Researcher: The target is a TOBE domain-containing protein from Hydrogenimonas sp.

Target sequence: MNRIPATLTRIETFEGVSQLFFDADGTSLTMVGLELPKGAKVGATVTLGIKATHIIPARDIPEEMAISNALPVHIETIEKGHILSVVILRFDEIPLEAIVPADIFESLGLQENEKGYALFQASELSILEILP

Starting nanobody, numbered sequentially along the chain: QVQLVESGGGVVQAGGSLRLSCAASGSISRIKYMAWYRQAPGNVRRLVAAIGDDGSDKNYEDSVRGRFTISRDNAENTVSLQMNSLKPEDTAIYYCNVVYIPKGRHVRMSSWGQGTQVTVSS

Structure prediction before any mutation:
Amino acid sequence: MNRIPATLTRIETFEGVSQLFFDADGTSLTMVGLELPKGAKVGATVTLGIKATHIIPARDIPEEMAISNALPVHIETIEKGHILSVVILRFDEIPLEAIVPADIFESLGLQENEKGYALFQASELSILEILP
Amino acid sequence: QVQLVESGGGVVQAGGSLRLSCAASGSISRIKYMAWYRQAPGNVRRLVAAIGDDGSDKNYEDSVRGRFTISRDNAENTVSLQMNSLKPEDTAIYYCNVVYIPKGRHVRMSSWGQGTQVTVSS
Repeated sequence: MNRIPATLTRIETFEGVSQLFFDADGTSLTMVGLELPKGAKVGATVTLGIKATHIIPARDIPEEMAISNALPVHIETIEKGHILSVVILRFDEIPLEAIVPADIFESLGLQENEKGYALFQASELSILEILP
Repeated sequence: QVQLVESGGGVVQAGGSLRLSCAASGSISRIKYMAWYRQAPGNVRRLVAAIGDDGSDKNYEDSVRGRFTISRDNAENTVSLQMNSLKPEDTAIYYCNVVYIPKGRHVRMSSWGQGTQVTVSS
């Protein structure tokens, strides 16, 4: 489980569905869910979670894709396996792990120390912890 | 790109008031919200207040609730922060932030102003 520190900046609720917005070191992230976590209030410092298998590494932000979150990263290491590759990404000082099919990632041609993005859906982002 | 221009900072005595203003200009399809943050020396940047795209949904950090008022004026893409009953602990650089969808892109983006200094002397 990847962990991203952030500030809760906005909560929108309509008909039992909530959308939460966060600032993660200047990048806006969003989460959607059916229930607000206890203690979720604007201004709260939180730890966000995203599974390694739910991160899609990308060279650029897609122009014709409805993607909820795009986190700017550097490719730190690529551990190529036969079926799966483990890609360590760096968002500022925060390491993130992505686990992706090796063939598709290799065809993308991203190299270590190149810039890219970690893409993920709003529904796959969660609050792991709300700090006092 | 989107440009943010803050104004209204300065030096004020404790108990005084200031009004910050911020105008966003550029290629914007939709604003999701506008916000004010502040950063005191040696601290991380923290949210102060946020206001939604139609101006009706306002959120405040607990320490400023009842003293600060965020608003949007009749000019689109302009946000203000009325700061009353100022305290020395309100001393910080205040940053304007806009979260928006740019024209021609289908991604939510965040842009920041350069910051304006607010100094509250006791």

Modeller: All structures and binding effects here are computational predictions, not laboratory measurements.

Researcher: Is the combination of A50Y, D57S and R105Y likely to strengthen binding?

Modeller: No, it probably weakens it. In the starting design, CDR2's Asp57 forms a salt bridge with the target's Arg10, while binder residues Ala50 and Arg105 only graze target Thr9 and Ile61. Serine cannot keep that charge pairing, but the mutant has no reliable placement, and no single change can be blamed.

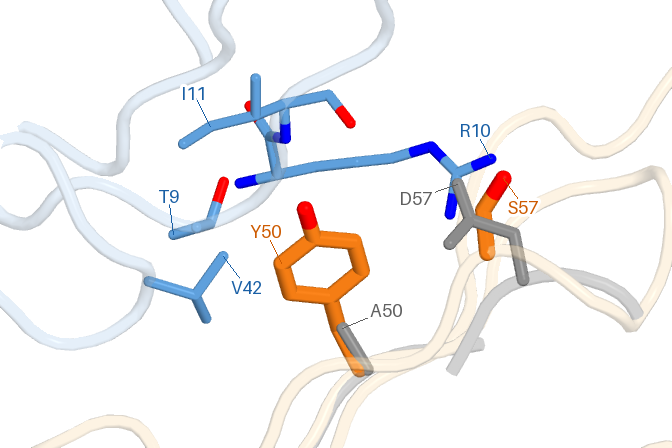
D57S and A50Y laid onto the earlier pose near target Thr9, Arg10, Ile11 and Val42, with old side chains gray, new ones orange and target residues blue. Each close-up shows one of several predicted models, with close polar atoms joined by dashes; the discussion ignores those that don't recur across predictions.

Researcher: If we make H106G, do we lose predicted affinity?

Modeller: Yes, predicted affinity falls. His106, in CDR3, brushes the target loop at Glu63, Glu64, Met65 and Ile67. With glycine, the binding arrangement becomes uncertain. Extra flexibility may be costly in a loosely held loop, though such faint contacts explain little.

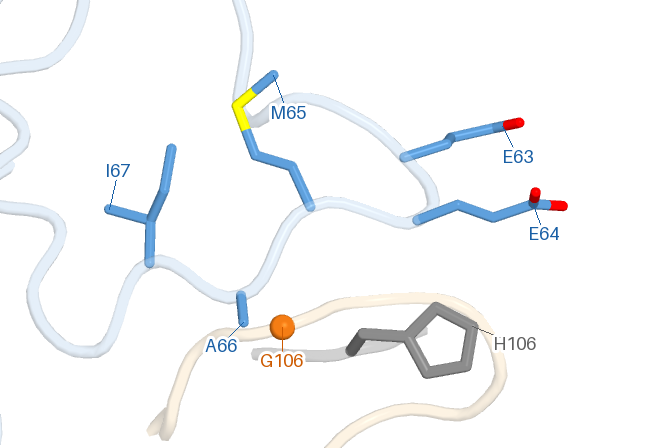
H106G beside the target loop from Glu63 to Ile67.

Researcher: If the mutant with Y33M, A50F and V99I were made, would it be expected to lose grip?

Modeller: Yes, its predicted grip loosens. CDR1's Tyr33 hydrogen-bonds to target Thr9 and lies against Arg10 and Phe21, and CDR3's Val99 rests on target Ser28. Methionine lacks tyrosine's ring and hydroxyl, while the other changes add bulk. Any of these could matter, since no dependable complex emerges.

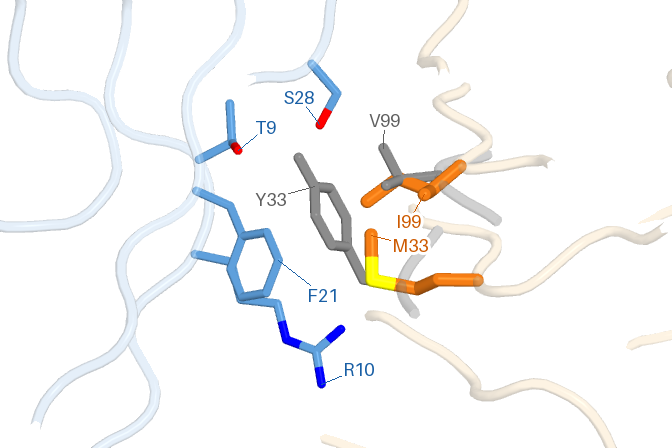
Y33M and V99I with target Thr9, Arg10, Phe21 and Ser28.

Researcher: Tell me plainly whether R105K helps or harms predicted binding.

Modeller: Neither, really. CDR3's Arg105 only skims target Ile61, and lysine keeps the positive charge without finding a lasting partner. There seems little to lose here, and the starting design remains the incumbent.

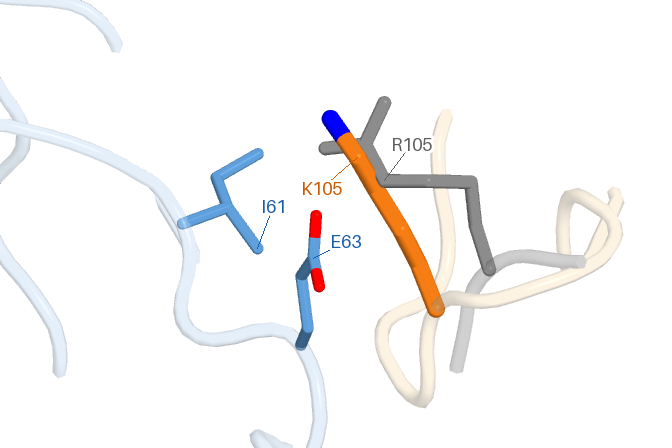
R105K near target Ile61 and Glu63.

Researcher: Does I28F give better predicted affinity than the incumbent has?

Modeller: No, poorer predicted affinity. The binder's Ile28, in CDR1, has no persistent contact with the target, yet the phenylalanine mutant cannot be placed with confidence. The contacts don't explain this, though a larger ring might disturb the shape of CDR1.

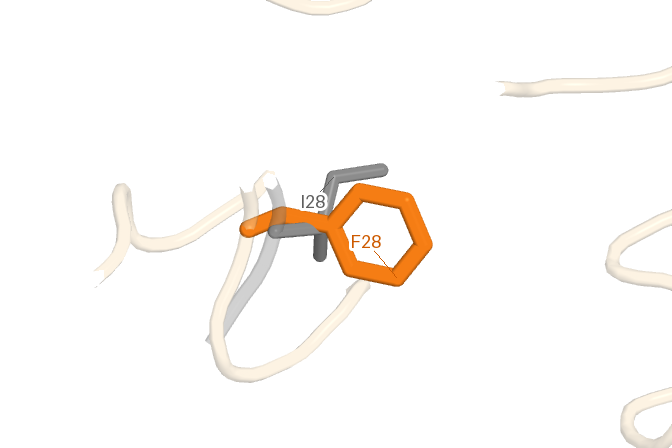
I28F laid onto the earlier pose, with no target residue close enough to draw.

Researcher: Is predicted binding gained or reduced with R108Q?

Modeller: Gained, by a large margin. CDR3's Arg108 lies against target Phe21 and Thr30 and hydrogen-bonds to the backbone of Ser68. Glutamine keeps the packing, hydrogen-bonds to target Ser28 and the Leu29 backbone, and pairs its own backbone with that of Ser68.

Its shorter, neutral amide can both donate and accept hydrogen bonds, which may suit this site better than arginine's long, charged side chain. Nearby, the binder's Arg105 settles against target Ile61 and forms a salt bridge with Glu63. This mutant becomes the incumbent.

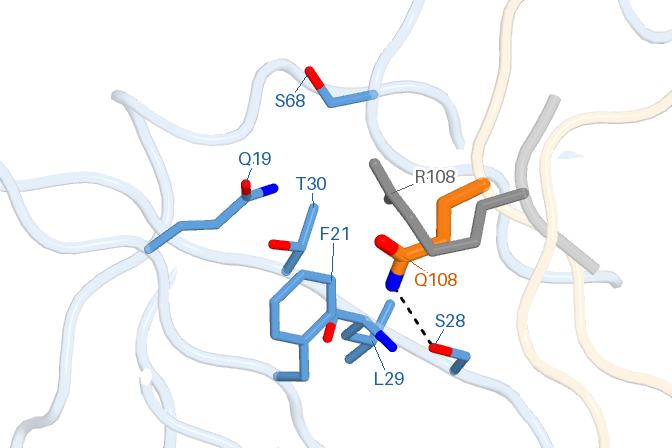
R108Q among target Gln19, Phe21, Ser28, Leu29, Thr30 and Ser68.

Researcher: Is Q108P likely to strengthen binding further?

Modeller: No, it probably weakens it. Proline has neither a polar side chain nor a backbone NH. Glutamine's hydrogen bonds disappear, leaving only glancing contact with target Phe21 and Ser68.

The binder also loses the backbone bond from His106 to target Ile67 and the salt bridge from framework Arg45 to target Asp23. Its Val107 and Met109 pick up some packing, apparently too little to compensate. Gln108 stays.

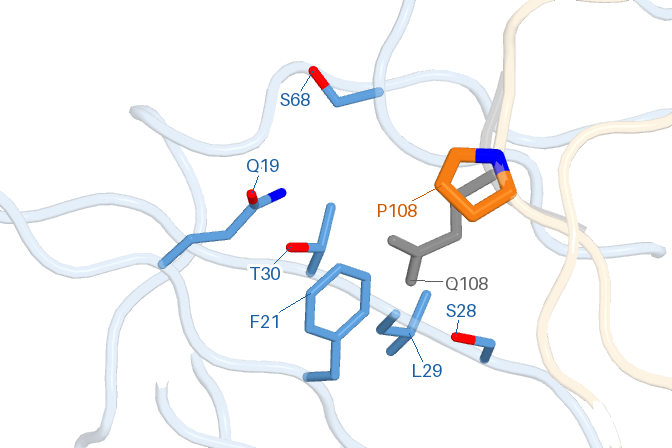
Q108P with target Phe21, Ser28, Thr30, Ser68 and their neighbours.

Researcher: If we make D53N, D57E and M109G together, do we lose predicted affinity?

Modeller: Yes, predicted affinity falls steeply. In CDR2, Asp53 grazes target Arg10 and Asp57 forms the salt bridge to it, while CDR3's Met109 lightly contacts target Ser28 and Ile61. The changes remove one negative charge, push another farther out and make CDR3 more flexible. With no trustworthy arrangement to inspect, their effects cannot be separated.

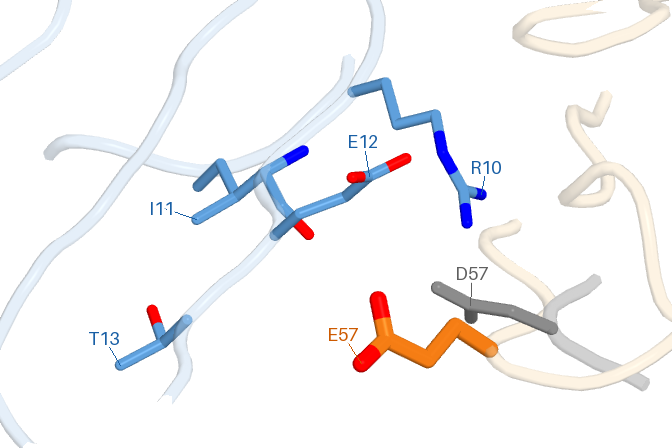
D57E beside target Arg10, Ile11, Glu12 and Thr13.

Researcher: Would a mutant with G104H, R105K and Q108Y be expected to lose its grip?

Modeller: No, its predicted grip tightens. Tyr108 retains glutamine's packing against target Phe21 and Thr30 and its backbone bond to Ser68. It gives up the bonds to Ser28 and Leu29, but hydrogen-bonds to Gln19 and also leans on Ser68. An aromatic ring with a polar tip plausibly suits this mixed surface.

Lys105 stays against target Ile61 but loses arginine's backbone bond there and the Glu63 salt bridge. His104, like the glycine before it, hardly reaches Glu63. Elsewhere, binder Lys32 gains a salt bridge to target Glu12, Val99 meets Phe21, and Met109 meets Ile61. The credit belongs to the set, and all three changes enter the incumbent.

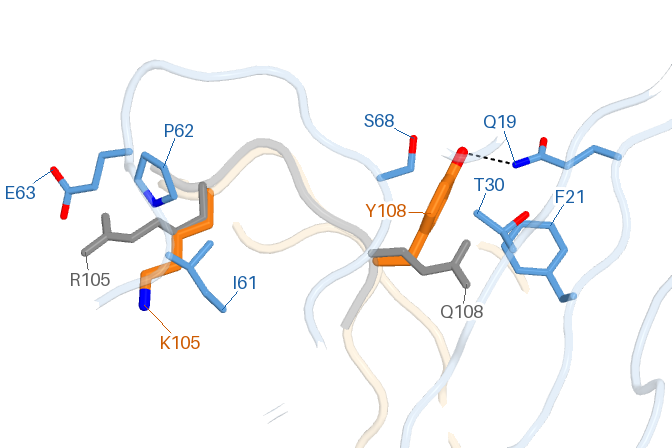
Q108Y and R105K with target Gln19, Phe21, Thr30, Ile61, Glu63 and Ser68.

Researcher: Tell me plainly whether Y33T, I51P and K105S together help or harm predicted binding.

Modeller: They harm it badly, in the predictions. Threonine is probably too short to replace Tyr33 against target Thr9, Arg10 and Phe21, and serine offers Ile61 less surface than Lys105 does. CDR2's Ile51 scarcely meets target Arg10, but proline there could distort the binder's backbone. No convincing complex remains to tell these possibilities apart.

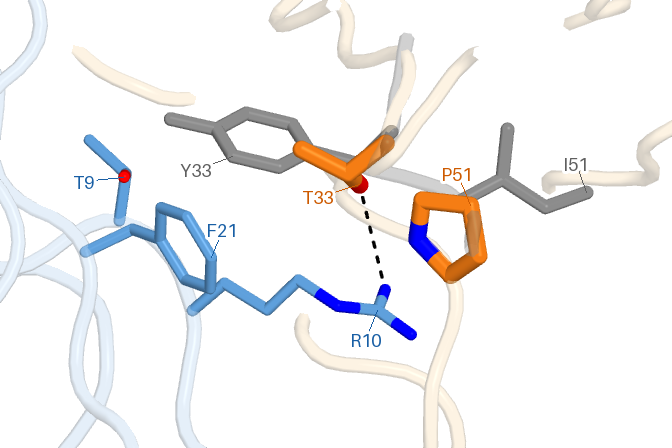
Y33T and I51P near target Thr9, Arg10 and Phe21.

Researcher: Does D57W give better predicted affinity than the incumbent has?

Modeller: No, about equal predicted affinity. The salt bridge to target Arg10 gives way to tryptophan lying against that arginine, and the backbone of binder Lys32 gains a hydrogen bond to it. Aromatic rings often sit well against arginine, so the trade may be even. The salt bridge looks replaceable, but the incumbent keeps Asp57.

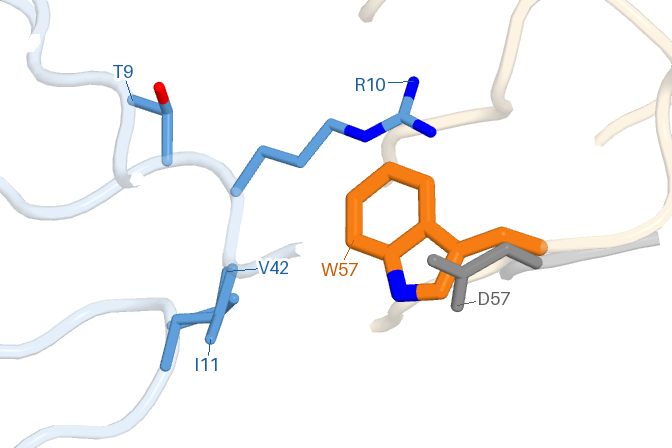
D57W near target Thr9, Arg10, Ile11 and Val42.

Researcher: Is predicted binding gained or reduced with S110K?

Modeller: Reduced, and greatly. CDR3's Ser110 hydrogen-bonds to the backbone of target Gly26 and nestles against Thr27 and Ser28. Lysine still touches Ser28 and forms a salt bridge with target Asp23, but loses the Gly26 bond.

The binder's framework Trp112 also loses its hold on Gly26, and Met109 leaves Ile61. Binder residue Asp57 gains a backbone bond to Arg10 but sits near the like-charged Glu12. The long side chain seems to unseat a close fit worth more than the new salt bridge.

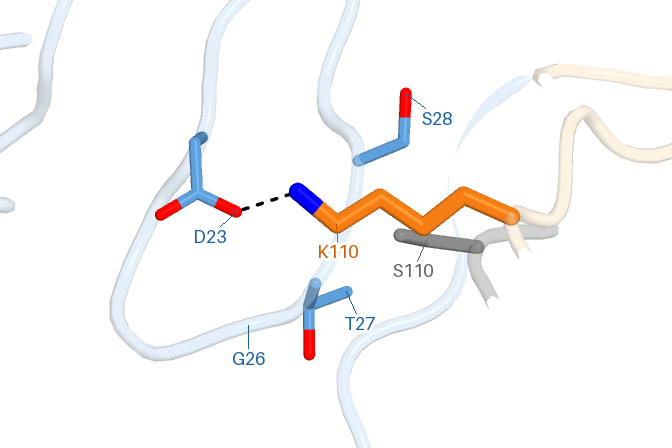
S110K with target Asp23, Gly26, Thr27 and Ser28.

Researcher: Is Y33S alone likely to strengthen binding?

Modeller: No, it probably weakens it a great deal. Serine loses the hydrogen bond to target Thr9 and the contact with Phe21, and only brushes Arg10. That arginine now pairs with binder Asp53, but also lies near the positive Lys32.

This change isolates position 33. A hydroxyl without the ring's reach and surface appears insufficient, which fits the earlier mutants carrying methionine or threonine there.

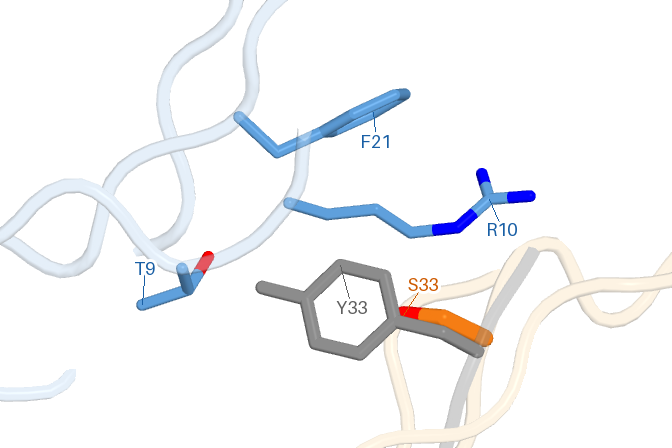
Y33S facing target Thr9, Arg10 and Phe21.

Researcher: If we make H106G in the present incumbent, do we lose predicted affinity?

Modeller: No, we gain predicted affinity. Here His106 hydrogen-bonds to the backbone of target Glu63, rests on Met65 and pairs backbones with Ile67. Glycine gives up the side-chain contacts but bonds backbone to backbone with Met65, Ile67 and Ser68. The binder's His104 now hydrogen-bonds to target Glu64, including through their backbones, although Val107 loses contact with Asn69.

The same change is unfavorable in the starting design. Perhaps glycine lets the backbones fit closely only once the surrounding CDR3 is well anchored. Gly106 is carried forward.

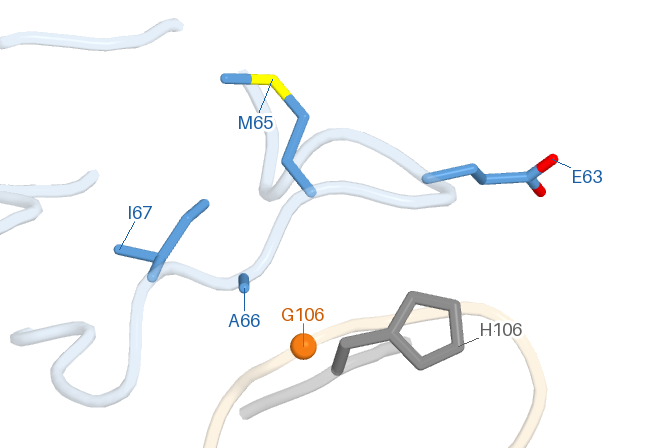
H106G alongside target Glu63, Met65, Ala66 and Ile67.

Researcher: If the S110D mutant were made, would it be expected to lose grip?

Modeller: Yes, its predicted grip loosens. Aspartate touches target Thr27 and Ser28 and hydrogen-bonds to the Ser28 backbone, and binder Asp57 gains a backbone bond to Arg10. However, serine's bond to target Gly26 is lost, as it is with lysine. Since either charge does worse, a small, neutral hydroxyl seems the better fit.

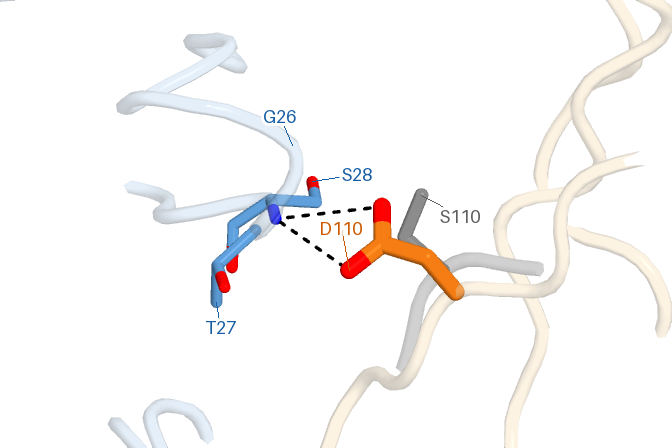
S110D beside target Gly26, Thr27 and Ser28.

Researcher: Tell me plainly whether V99H, V107Y and Y108H together help or harm predicted binding.

Modeller: They are predicted to harm it severely. In the incumbent, Val99 sits against target Phe21 and Ser28, and Val107 fits among Ile61, Ile67, Ser68 and Ala70. Larger rings could crowd both sites, while histidine at 108 may not reach target Gln19 as tyrosine does. These remain guesses, because the mutant finds no reliable position on the target.

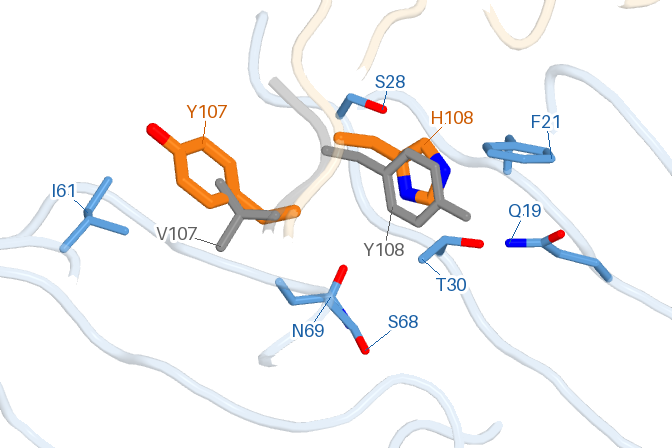
V107Y and Y108H with target Gln19, Phe21, Thr30, Ile61, Ser68 and nearby residues.

Researcher: Which design comes out best overall?

Modeller: The one carrying G104H, R105K, H106G and R108Y relative to the start, all in CDR3. Its predicted binding is far better, and its interface is modelled with confidence.

Final sequence: QVQLVESGGGVVQAGGSLRLSCAASGSISRIKYMAWYRQAPGNVRRLVAAIGDDGSDKNYEDSVRGRFTISRDNAENTVSLQMNSLKPEDTAIYYCNVVYIPKHKGVYMSSWGQGTQVTVSS

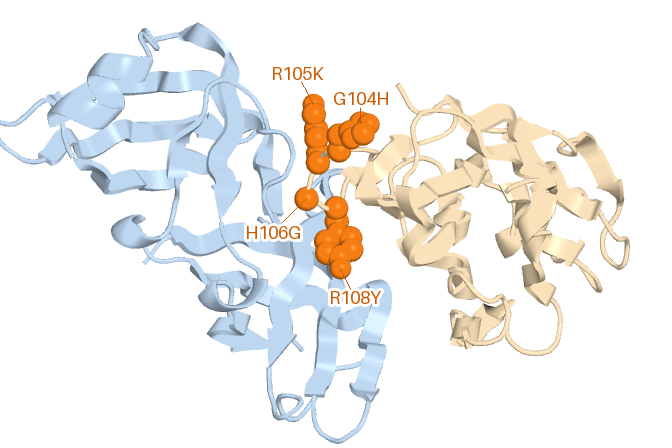
The whole final complex, with the target pale blue, the binder pale orange and side chains that differ from the start as orange spheres.

Researcher: What does this target want from a binder?

Modeller: The predictions favor a binder that covers the strand surface around target Phe21 while laying CDR3 along the loop from Ile61 to Ser68.

On the strands, they favor tyrosine at binder position 33, reaching target Thr9, Arg10 and Phe21. Position 108 does well with a neutral side chain that both packs and hydrogen-bonds, either glutamine or, in the best design, tyrosine. Binder Lys32 pairs with target Glu12, and position 57 can meet Arg10 with aspartate or tryptophan.

Along the loop, they favor backbone pairing through Gly106, given suitable neighbours, with His104 bonding to target Glu64. Compact Val99 and Val107 supply packing, though neither is tested alone, and Ser110 and Trp112 hold the backbone of target Gly26.

The predictions argue against shrinking Tyr33, putting proline or arginine at 108, or placing lysine or aspartate at 110, even where that adds a salt bridge.